# Substitutions in an antibody Fv against a Cupriavidus response regulator

A loop aspartate, flanked by both hydrophobic and charged side chains, marks the site studied on this Cupriavidus response regulator. The binder was an antibody Fv, with its heavy chain (HC) and light chain (LC) each numbered sequentially. All structures came from modelling, and all effects on binding were computed from them rather than measured.

Target sequence: MAVTTPSIRILVVDDHIESGEALTLYLRTQGVDAQSVDSGDAAIGLIDDWLPDVVILDINMPDRDGFSTAAELRRSKRGSDFVIVALTALDEALVRRHAKEFDGYCRKGTRPSSLLTLLASFVVG

Starting design: VH: EVQLQQSGPELVKPGASVKISCKASGYIIPSFRFNWVKQSHGKSLEWIGDIGPFRGETSYNQKFKARATLTVDKSSSTAYMELRSLTSEDSAVYYCVKIRLQSPGRPFYAVWGTGTTVTVSS VL: DIVMTQSPASLAVSLGQRATISCRASKSLLERGDNYLHWYQQKPGQPPKLLIYLADNLESGVPVRFSGSGSGTDFTLNIHPVEEEDVATYYCQHIYDRPWTFGSGTKLEIK

Predicted structure:
Amino acid sequence: MAVTTPSIRILVVDDHIESGEALTLYLRTQGVDAQSVDSGDAAIGLIDDWLPDVVILDINMPDRDGFSTAAELRRSKRGSDFVIVALTALDEALVRRHAKEFDGYCRKGTRPSSLLTLLASFVVG
Amino acid sequence: EVQLQQSGPELVKPGASVKISCKASGYIIPSFRFNWVKQSHGKSLEWIGDIGPFRGETSYNQKFKARATLTVDKSSSTAYMELRSLTSEDSAVYYCVKIRLQSPGRPFYAVWGTGTTVTVSS
Amino acid sequence: DIVMTQSPASLAVSLGQRATISCRASKSLLERGDNYLHWYQQKPGQPPKLLIYLADNLESGVPVRFSGSGSGTDFTLNIHPVEEEDVATYYCQHIYDRPWTFGSGTKLEIK
């Protein structure tokens, strides 16, 4: 991210608290304004108070899964104002087939640098 | 640094349409929506609407909704505004503006385009 | 729609003196500690330039002789001391709810 541009805001949604916090810390070392929440409901509740540019969303979560979370996020007042990236162990083809709400996909367990490469595709320059 | 270059001046007849382009250079992120603003004869400023740079979702000022169409080409980072059924009241300078959507605790960010003068001859 | 009422329409001020421009919103612009009101300067032939954001925050590169104050529905732009380069038209704008609306402008001149 260029020094002369505003920091990108990323919300990490992952029910595995340690994984979400580790990714958030990594993103912060890269100059990203990042935070994490541990549920879809927490993400939905946060959006009006802290609008991200990108939501990195775990699909397989208890109670409210990533598909339901993405759908609700898109229905919100600001729902078209951010990118949603699926972070999942699930078959990417299955995710793409069932979720028009997602703009990108990343497999759980890949190196964080691969995620940064995907995220860069949503910016110019 | 983000820069917004708009297409050149337009001279059009009443009843015609005009389509203005706005090309963004530099750093573009999803929350930075393209906005369009009309300025009549160096006076009042009116917000026409906005459009997201990637998903293309629009919001319109109701005053313009019937005659204005906003589009975006994300591959070229170019936004477009088409205004139809022009009258002399549409003679104005039209600006594109990249605006980061406001959120608590976040600084406001806005970059104004160079402006496009539209003259409707009658 | 939120109506922005700006006054005066024009203002003549001697060099070195204070210019005070008022902006009133038909609805409170305050939410969670932020006032969603911006001030712009526009010189002939140029696009508007942001001076003050969120009522009282000075934009980077803007001289400290510009300041904003107010809260809720009543806002003020102050220029002190006024300099020759400040000859321009000034606009307030809210970004509280769409449609975003502007004041009608205040033209500043040196007398």
């Amino acid at each position: 991210m260029a020094v002369t541009t505003p920091s990108i805001r990323i919300l990490v949604v992952d029910d595995h608290i340690e994984s979400g916090e580790a990714l958030t810390l990594y993103l912060r070392t890269q100059g990203v304004d990042a935070q994490s929440v541990d549920s879809g409901d927490a993400a939905i509740g946060l959006i009006d108070d802290w609008l991200p540019d990108v939501v990195i969303l775990d699909i397989n979560m208890p109670d409210r899964d990533g598909f339901s979370t993405a759908a609700e996020l898109r229905r919100s007042k600001r729902g078209s104002d951010f990118v949603i990236v699926a972070l999942t162990a699930l078959d990417e083809a299955l995710v793409r087939r069932h979720a028009k709400e997602f703009d990108g996909y990343c497999r759980k367990g890949t190196r964080p640098s691969s995620l940064l490469t995907l995220l860069a595709s949503f910016v110019v320059g | 640094e983000v820069q917004l270059q708009q297409s050149g001046p337009e001279l059009v007849k009443p009843g015609a349409s005009v389509k203005i382009s706005c090309k963004a250079s530099g750093y573009i992120i999803p929350s930075f929506r393209f906005n369009w603003v009309k300025q009549s004869h160096g006076k009042s400023l009116e917000w026409i609407g906005d459009i997201g740079p990637f998903r293309g979702e629009t919001s319109y000022n109701q005053k313009f909704k019937a005659r204005a169409t906003l589009t975006v080409d994300k591959s070229s980072s170019t936004a477009y505004m088409e205004l139809r059924s022009l009258t002399s009241e549409d003679s104005a300078v039209y600006y594109c503006v990249k605006i980061r959507l406001q959120s608590p605790g976040r600084p406001f960010y806005a970059v104004w385009g160079t402006g496009t003068t539209v003259t409707v001859s009658s | 729609d939120i109506v922005m009422t700006q006054s005066p329409a024009s203002l003549a001020v001697s060099l070195g003196q204070r210019a005070t421009i008022s902006c009133r919103a038909s609805k409170s612009l305050l939410e969670r500690g932020d006032n969603y009101l911006h001030w712009y300067q526009q010189k002939p032939g140029q696009p508007p330039k942001l001076l003050i954001y969120l009522a009282d925050n000075l934009e980077s590169g803007v001289p400290v002789r510009f300041s904003g104050s107010g809260s809720g529905t009543d806002f003020t732009l102050n220029i002190h001391p006024v300099e020759e380069e400040d000859v321009a038209t000034y606009y307030c704008q809210h970004i509280y709810d769409r449609p975003w609306t502007f004041g009608s402008g205040t033209k500043l001149e040196i007398k």

Each candidate was made from the running best and compared with it.

## 1. HC R33F

As a result of HC R33F, much predicted affinity was lost. HC R33, in CDR-H1, had formed a salt bridge with target D81. Phenylalanine could not supply that charge, and the candidate had no reliable pose.

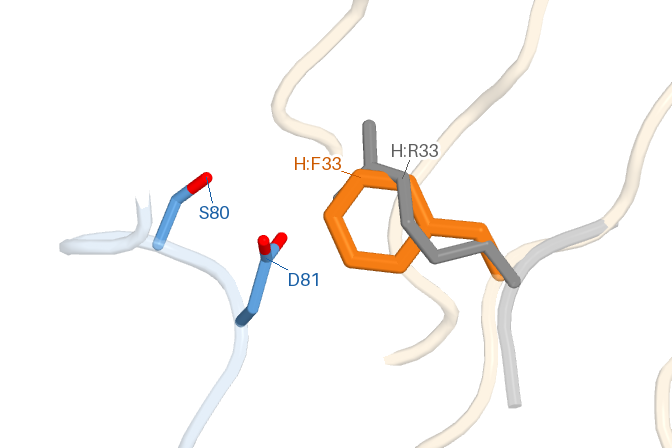
HC R33F is overlaid on the earlier pose near target S80 and D81, with the old side chain gray, the new one orange and target residues blue. The close-ups each come from a single predicted structure, whose polar contacts are dashed; only those that persist from model to model count as bonds in the text.

## 2. HC R106K

HC R106K brought a predicted decline from the running best. This CDR-H3 arginine had paired with target D53, hydrogen-bonded to the backbone of target S7 and L51, and lain against target R9 despite their like charges. Lysine left the pose uncertain, perhaps because its amine could not bridge these partners as a broad guanidinium group could.

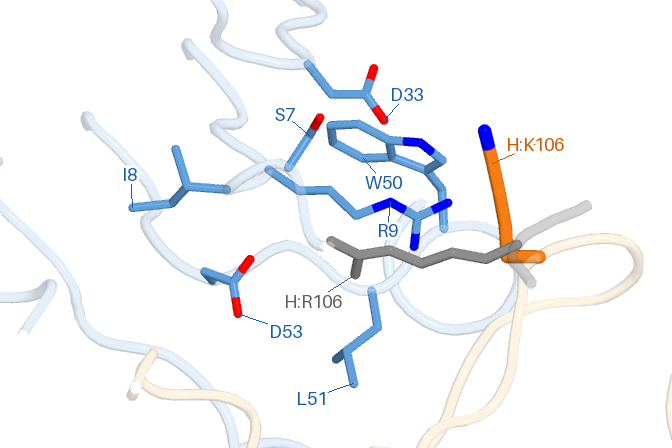
HC R106K is shown near target S7, R9, L51 and D53.

## 3. HC R33L

Modelled binding deteriorated sharply after HC R33L. Like phenylalanine, leucine offered no charge to target D81 and gave no dependable pose. A hydrophobic side chain, whether aromatic or aliphatic, appeared unsuited to this polar loop.

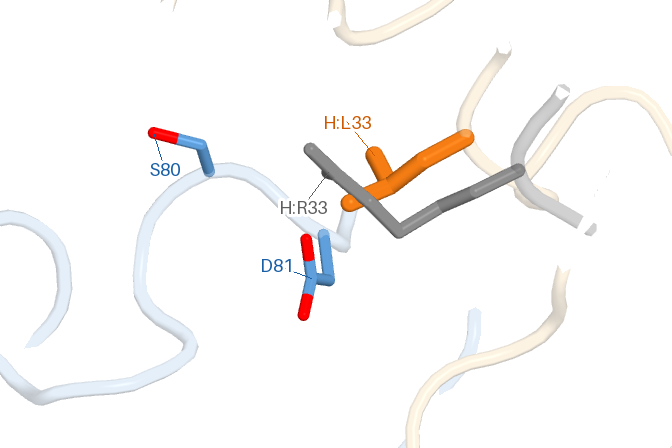
HC R33L is shown with target S80 and D81.

## 4. HC R100D

According to the model, HC R100D likely diminished binding greatly. The CDR-H3 arginine had rested against target P6, and with aspartate the binder could not be placed with confidence. A short, negative side chain may have fitted poorly on a surface that also carried target D53.

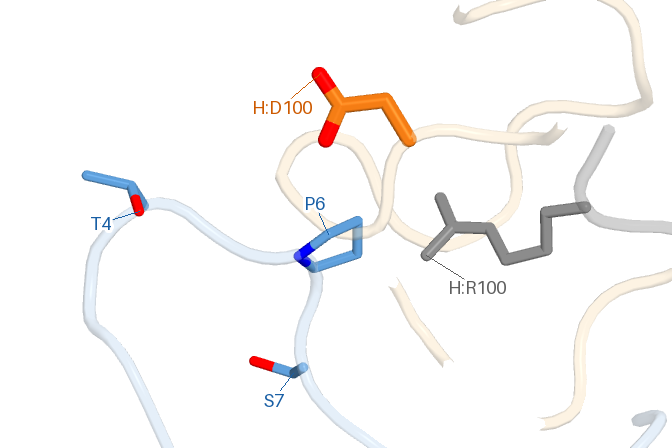
HC R100D is overlaid on the earlier pose near target T4, P6 and S7.

## 5. HC R100K

Predicted affinity was lost as a result of HC R100K, and the pose was again uncertain. The decline was smaller than with aspartate, suggesting that positive charge helped but was insufficient. The original contact with target P6 did not explain the preference for arginine.

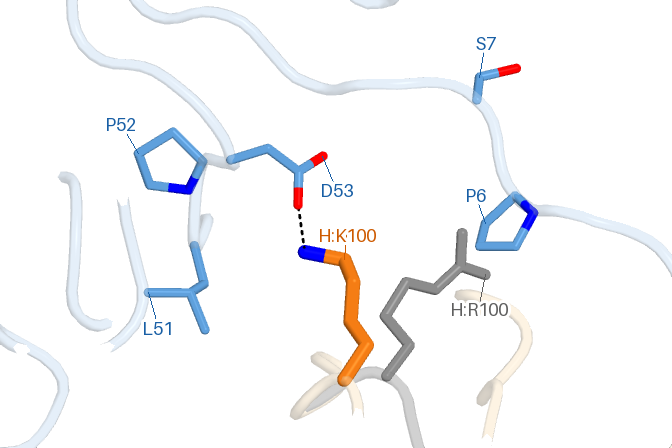
HC R100K is shown near target P6, S7 and D53.

## 6. HC L101P

HC L101P gave a large predicted improvement and was carried forward. Both leucine and proline lay against target D81. Elsewhere, HC R106 lost its hydrogen bond to the target L51 backbone, and LC D97 lost its salt bridge with target K77. The contacts did not account for the gain, although proline may have stiffened CDR-H3 in a favorable shape.

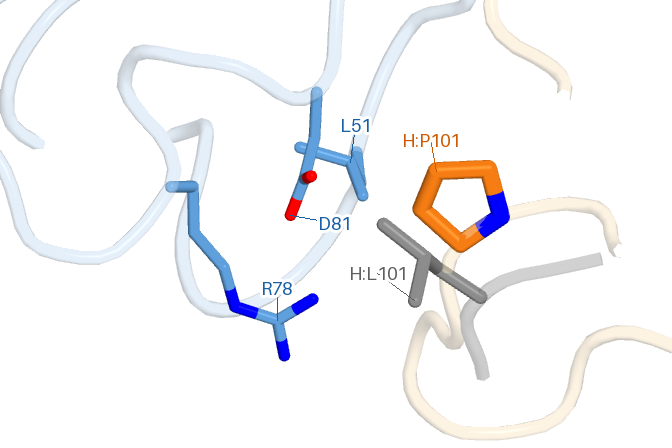
HC L101P is shown with target L51, R78 and D81.

## 7. HC S31I and F32L

Modelled binding improved after HC S31I and F32L, and both CDR-H1 substitutions were retained. HC S31 had hydrogen-bonded to target D53, whereas isoleucine nestled against target I8, D53, V83 and F122. HC F32 had touched target P6, but leucine found no consistent partner.

The pose also shifted. HC R100 gained a hydrogen bond to the target S7 backbone, HC P30 met target V123, and HC R33 met target S80, while HC Y27, I28 and I29 gave up some packing. Covering the hydrophobic patch plausibly helped, but neither substitution could be credited alone.

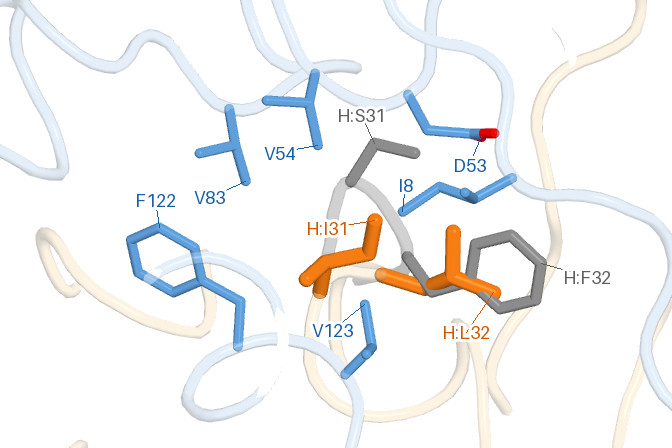
HC S31I and F32L are shown near target I8, D53, V83 and F122, with the old binder overlaid on the new pose.

## 8. HC F54V

The model indicated that HC F54V likely weakened binding. The CDR-H2 phenylalanine had spanned target V83, D103 and F122, whereas valine no longer reached V83. New contacts from HC I29 to target P6 and from LC R32 to target D48 did not compensate. The larger ring probably covered the hydrophobic surface better.

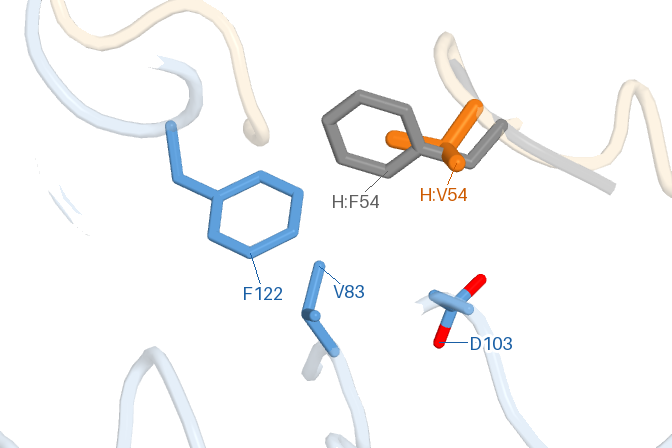
HC F54V is shown with target V83, D103 and F122.

## 9. HC P104R

As a result of HC P104R, predicted affinity fell. The CDR-H3 proline had sat against target D49. Arginine made a backbone hydrogen bond to target R9 but formed no salt bridge with the nearby target D48 or D49. It apparently sacrificed proline's packing and rigidity without finding a partner for its charge.

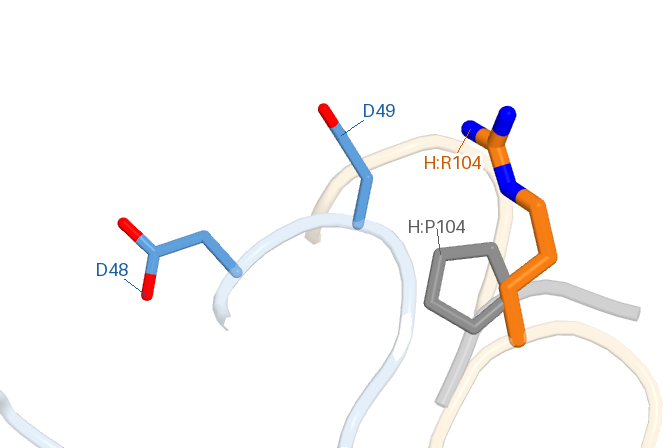
HC P104R is shown near target D48 and D49.

## 10. HC I31E

HC I31E produced a steep predicted decline from the running best. Isoleucine had contacted target I8, D53, V83 and F122, but glutamate kept no stable contact, and new packing between HC S77 and target V124 did not offset this. A carboxylate was probably disfavored both by the hydrophobic patch and by the like charge of target D53.

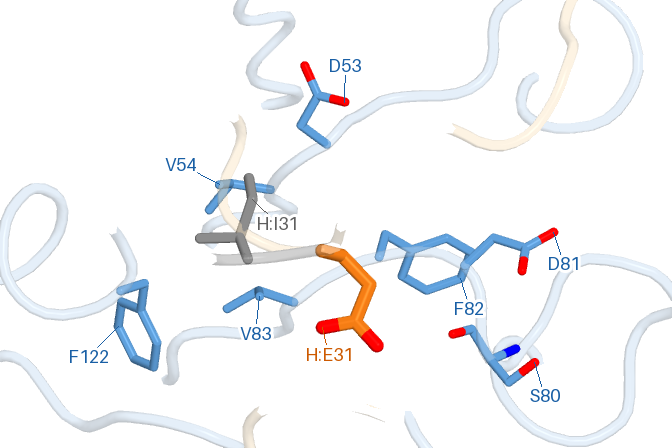
HC I31E is shown near target D53, V83 and F122.

## 11. LC Y36E

Modelled binding improved after LC Y36E, which joined the running best. The CDR-L1 tyrosine had made no lasting contact, whereas glutamate formed salt bridges with target K77 and R78. Matching the charge of this basic stretch of loop was the likely source of the gain.

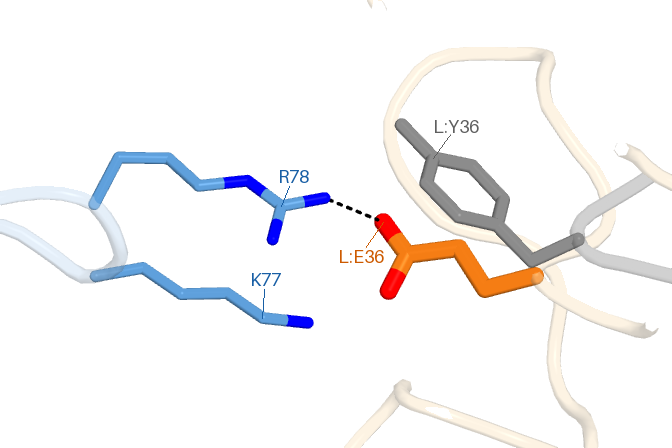
LC Y36E is shown with target K77 and R78.

## 12. HC I31L

By the model's account, HC I31L likely had no effect on binding, and isoleucine was kept. In the running best it touched target D53, V83, F122 and V123, while leucine touched only D53 and V123. Taken with the glutamate result, this suggested that hydrophobic character mattered more here than the exact contacts.

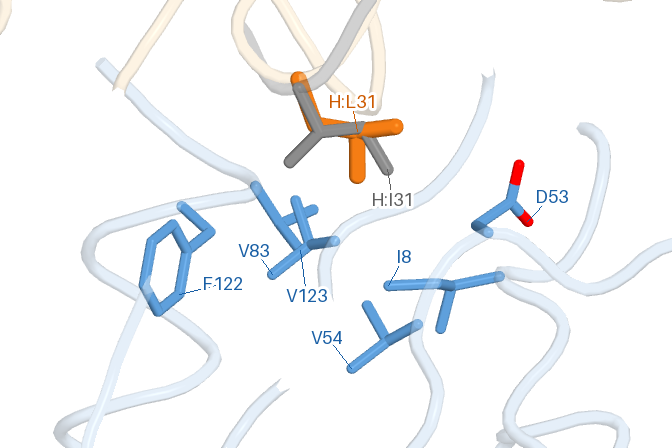
HC I31L is shown near target D53, V83, F122 and V123.

## 13. HC R55Y and R100Y

As a result of HC R55Y and R100Y together, predicted affinity dropped greatly. HC R55, in CDR-H2, had formed a salt bridge with target D103 and lain against target E101 and the like-charged R74. Its replacement only packed on D103 and hydrogen-bonded to that residue's backbone.

HC R100 had by then been bonding to the target S7 backbone and pairing with target D53. Tyrosine there touched target P6 and made a neutral hydrogen bond to D53. HC Y27, F54 and R106 also lost contacts. Removing the salt bridges was a plausible cause, but the substitutions' effects could not be separated.

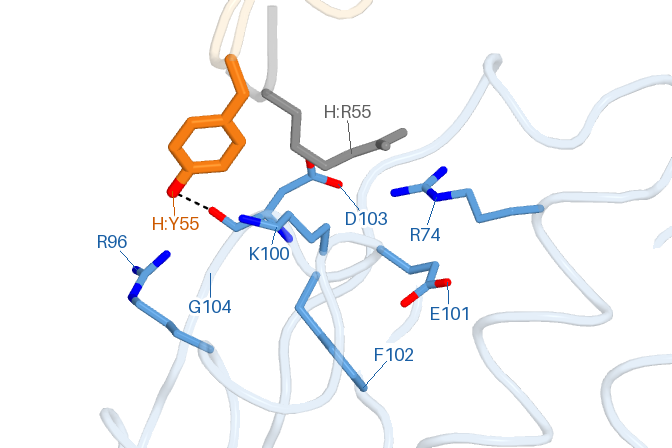
HC R55Y is shown near target R74, E101 and D103.

## 14. HC R100K

HC R100K, applied to the current running best, again gave a predicted decline. Lysine preserved the salt bridge with target D53 but lost the hydrogen bond to the target S7 backbone. HC R106 switched from the backbone of target L51 to that of S7, HC R55 gained a bond to the target K100 backbone, and HC Y27 lost its hold on target I8. Arginine's ability to engage an acid and a backbone at once may have explained its advantage.

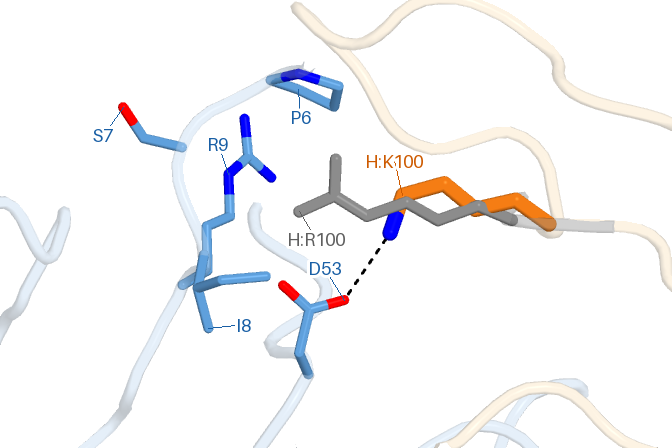
HC R100K is shown near target S7, I8 and D53.

## 15. HC S103G

Modelled binding deteriorated after HC S103G. The CDR-H3 serine had hydrogen-bonded to target R9 and the target L51 backbone, and had packed against L51, which glycine only grazed. HC R33, R100 and R106 gained packing, while HC I28 and P101 lost some. The missing hydroxyl, and perhaps a looser loop, probably accounted for the decline.

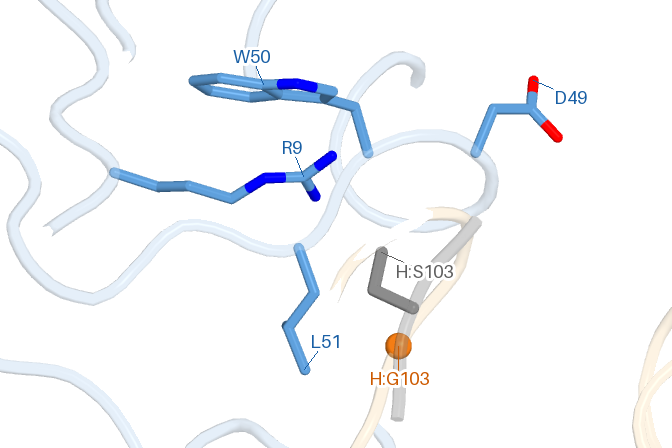
HC S103G is shown with target R9 and L51.

## Final design and target preferences

The best design overall was candidate 11, carrying HC S31I, F32L and L101P with LC Y36E. Its interface was modelled with confidence, and its predicted binding far exceeded that of the start.

Final design: VH: EVQLQQSGPELVKPGASVKISCKASGYIIPILRFNWVKQSHGKSLEWIGDIGPFRGETSYNQKFKARATLTVDKSSSTAYMELRSLTSEDSAVYYCVKIRPQSPGRPFYAVWGTGTTVTVSS VL: DIVMTQSPASLAVSLGQRATISCRASKSLLERGDNELHWYQQKPGQPPKLLIYLADNLESGVPVRFSGSGSGTDFTLNIHPVEEEDVATYYCQHIYDRPWTFGSGTKLEIK

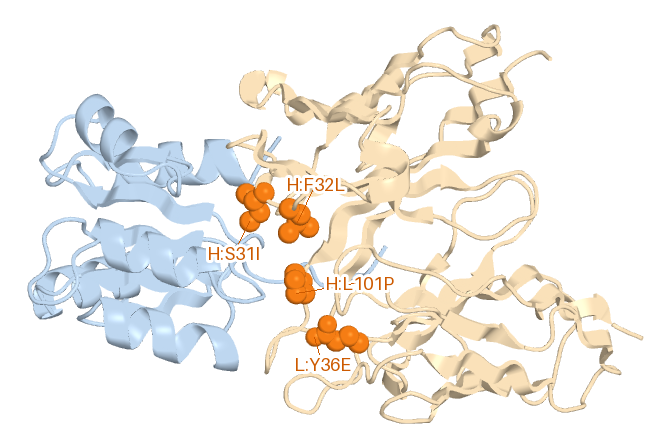
The final complex is shown with the target pale blue, the binder pale orange and the side chains that differ from the start as orange spheres.

The predictions favored arginine at HC 100 and 106, where it engaged both target D53 and the nearby backbone. In the same loop, they favored proline at HC 101 and 104 and a serine hydroxyl at HC 103, facing target R9 and L51. The patch around target V83, F122 and V123 suited isoleucine or leucine at HC 31 and phenylalanine at HC 54.

Around these contacts, the predictions favored complementary charge, notably glutamate at LC 36 against target K77 and R78. HC R55 paired with target D103, although it was never varied alone. Arginine was also preferred at HC 33, even though it ended against target S80 without its original salt bridge.

The changes to avoid, as modelled, were acids at HC 31 or 100, lysine at HC 100 or 106, hydrophobic residues at HC 33, arginine at HC 104, and smaller side chains at HC 54 or 103.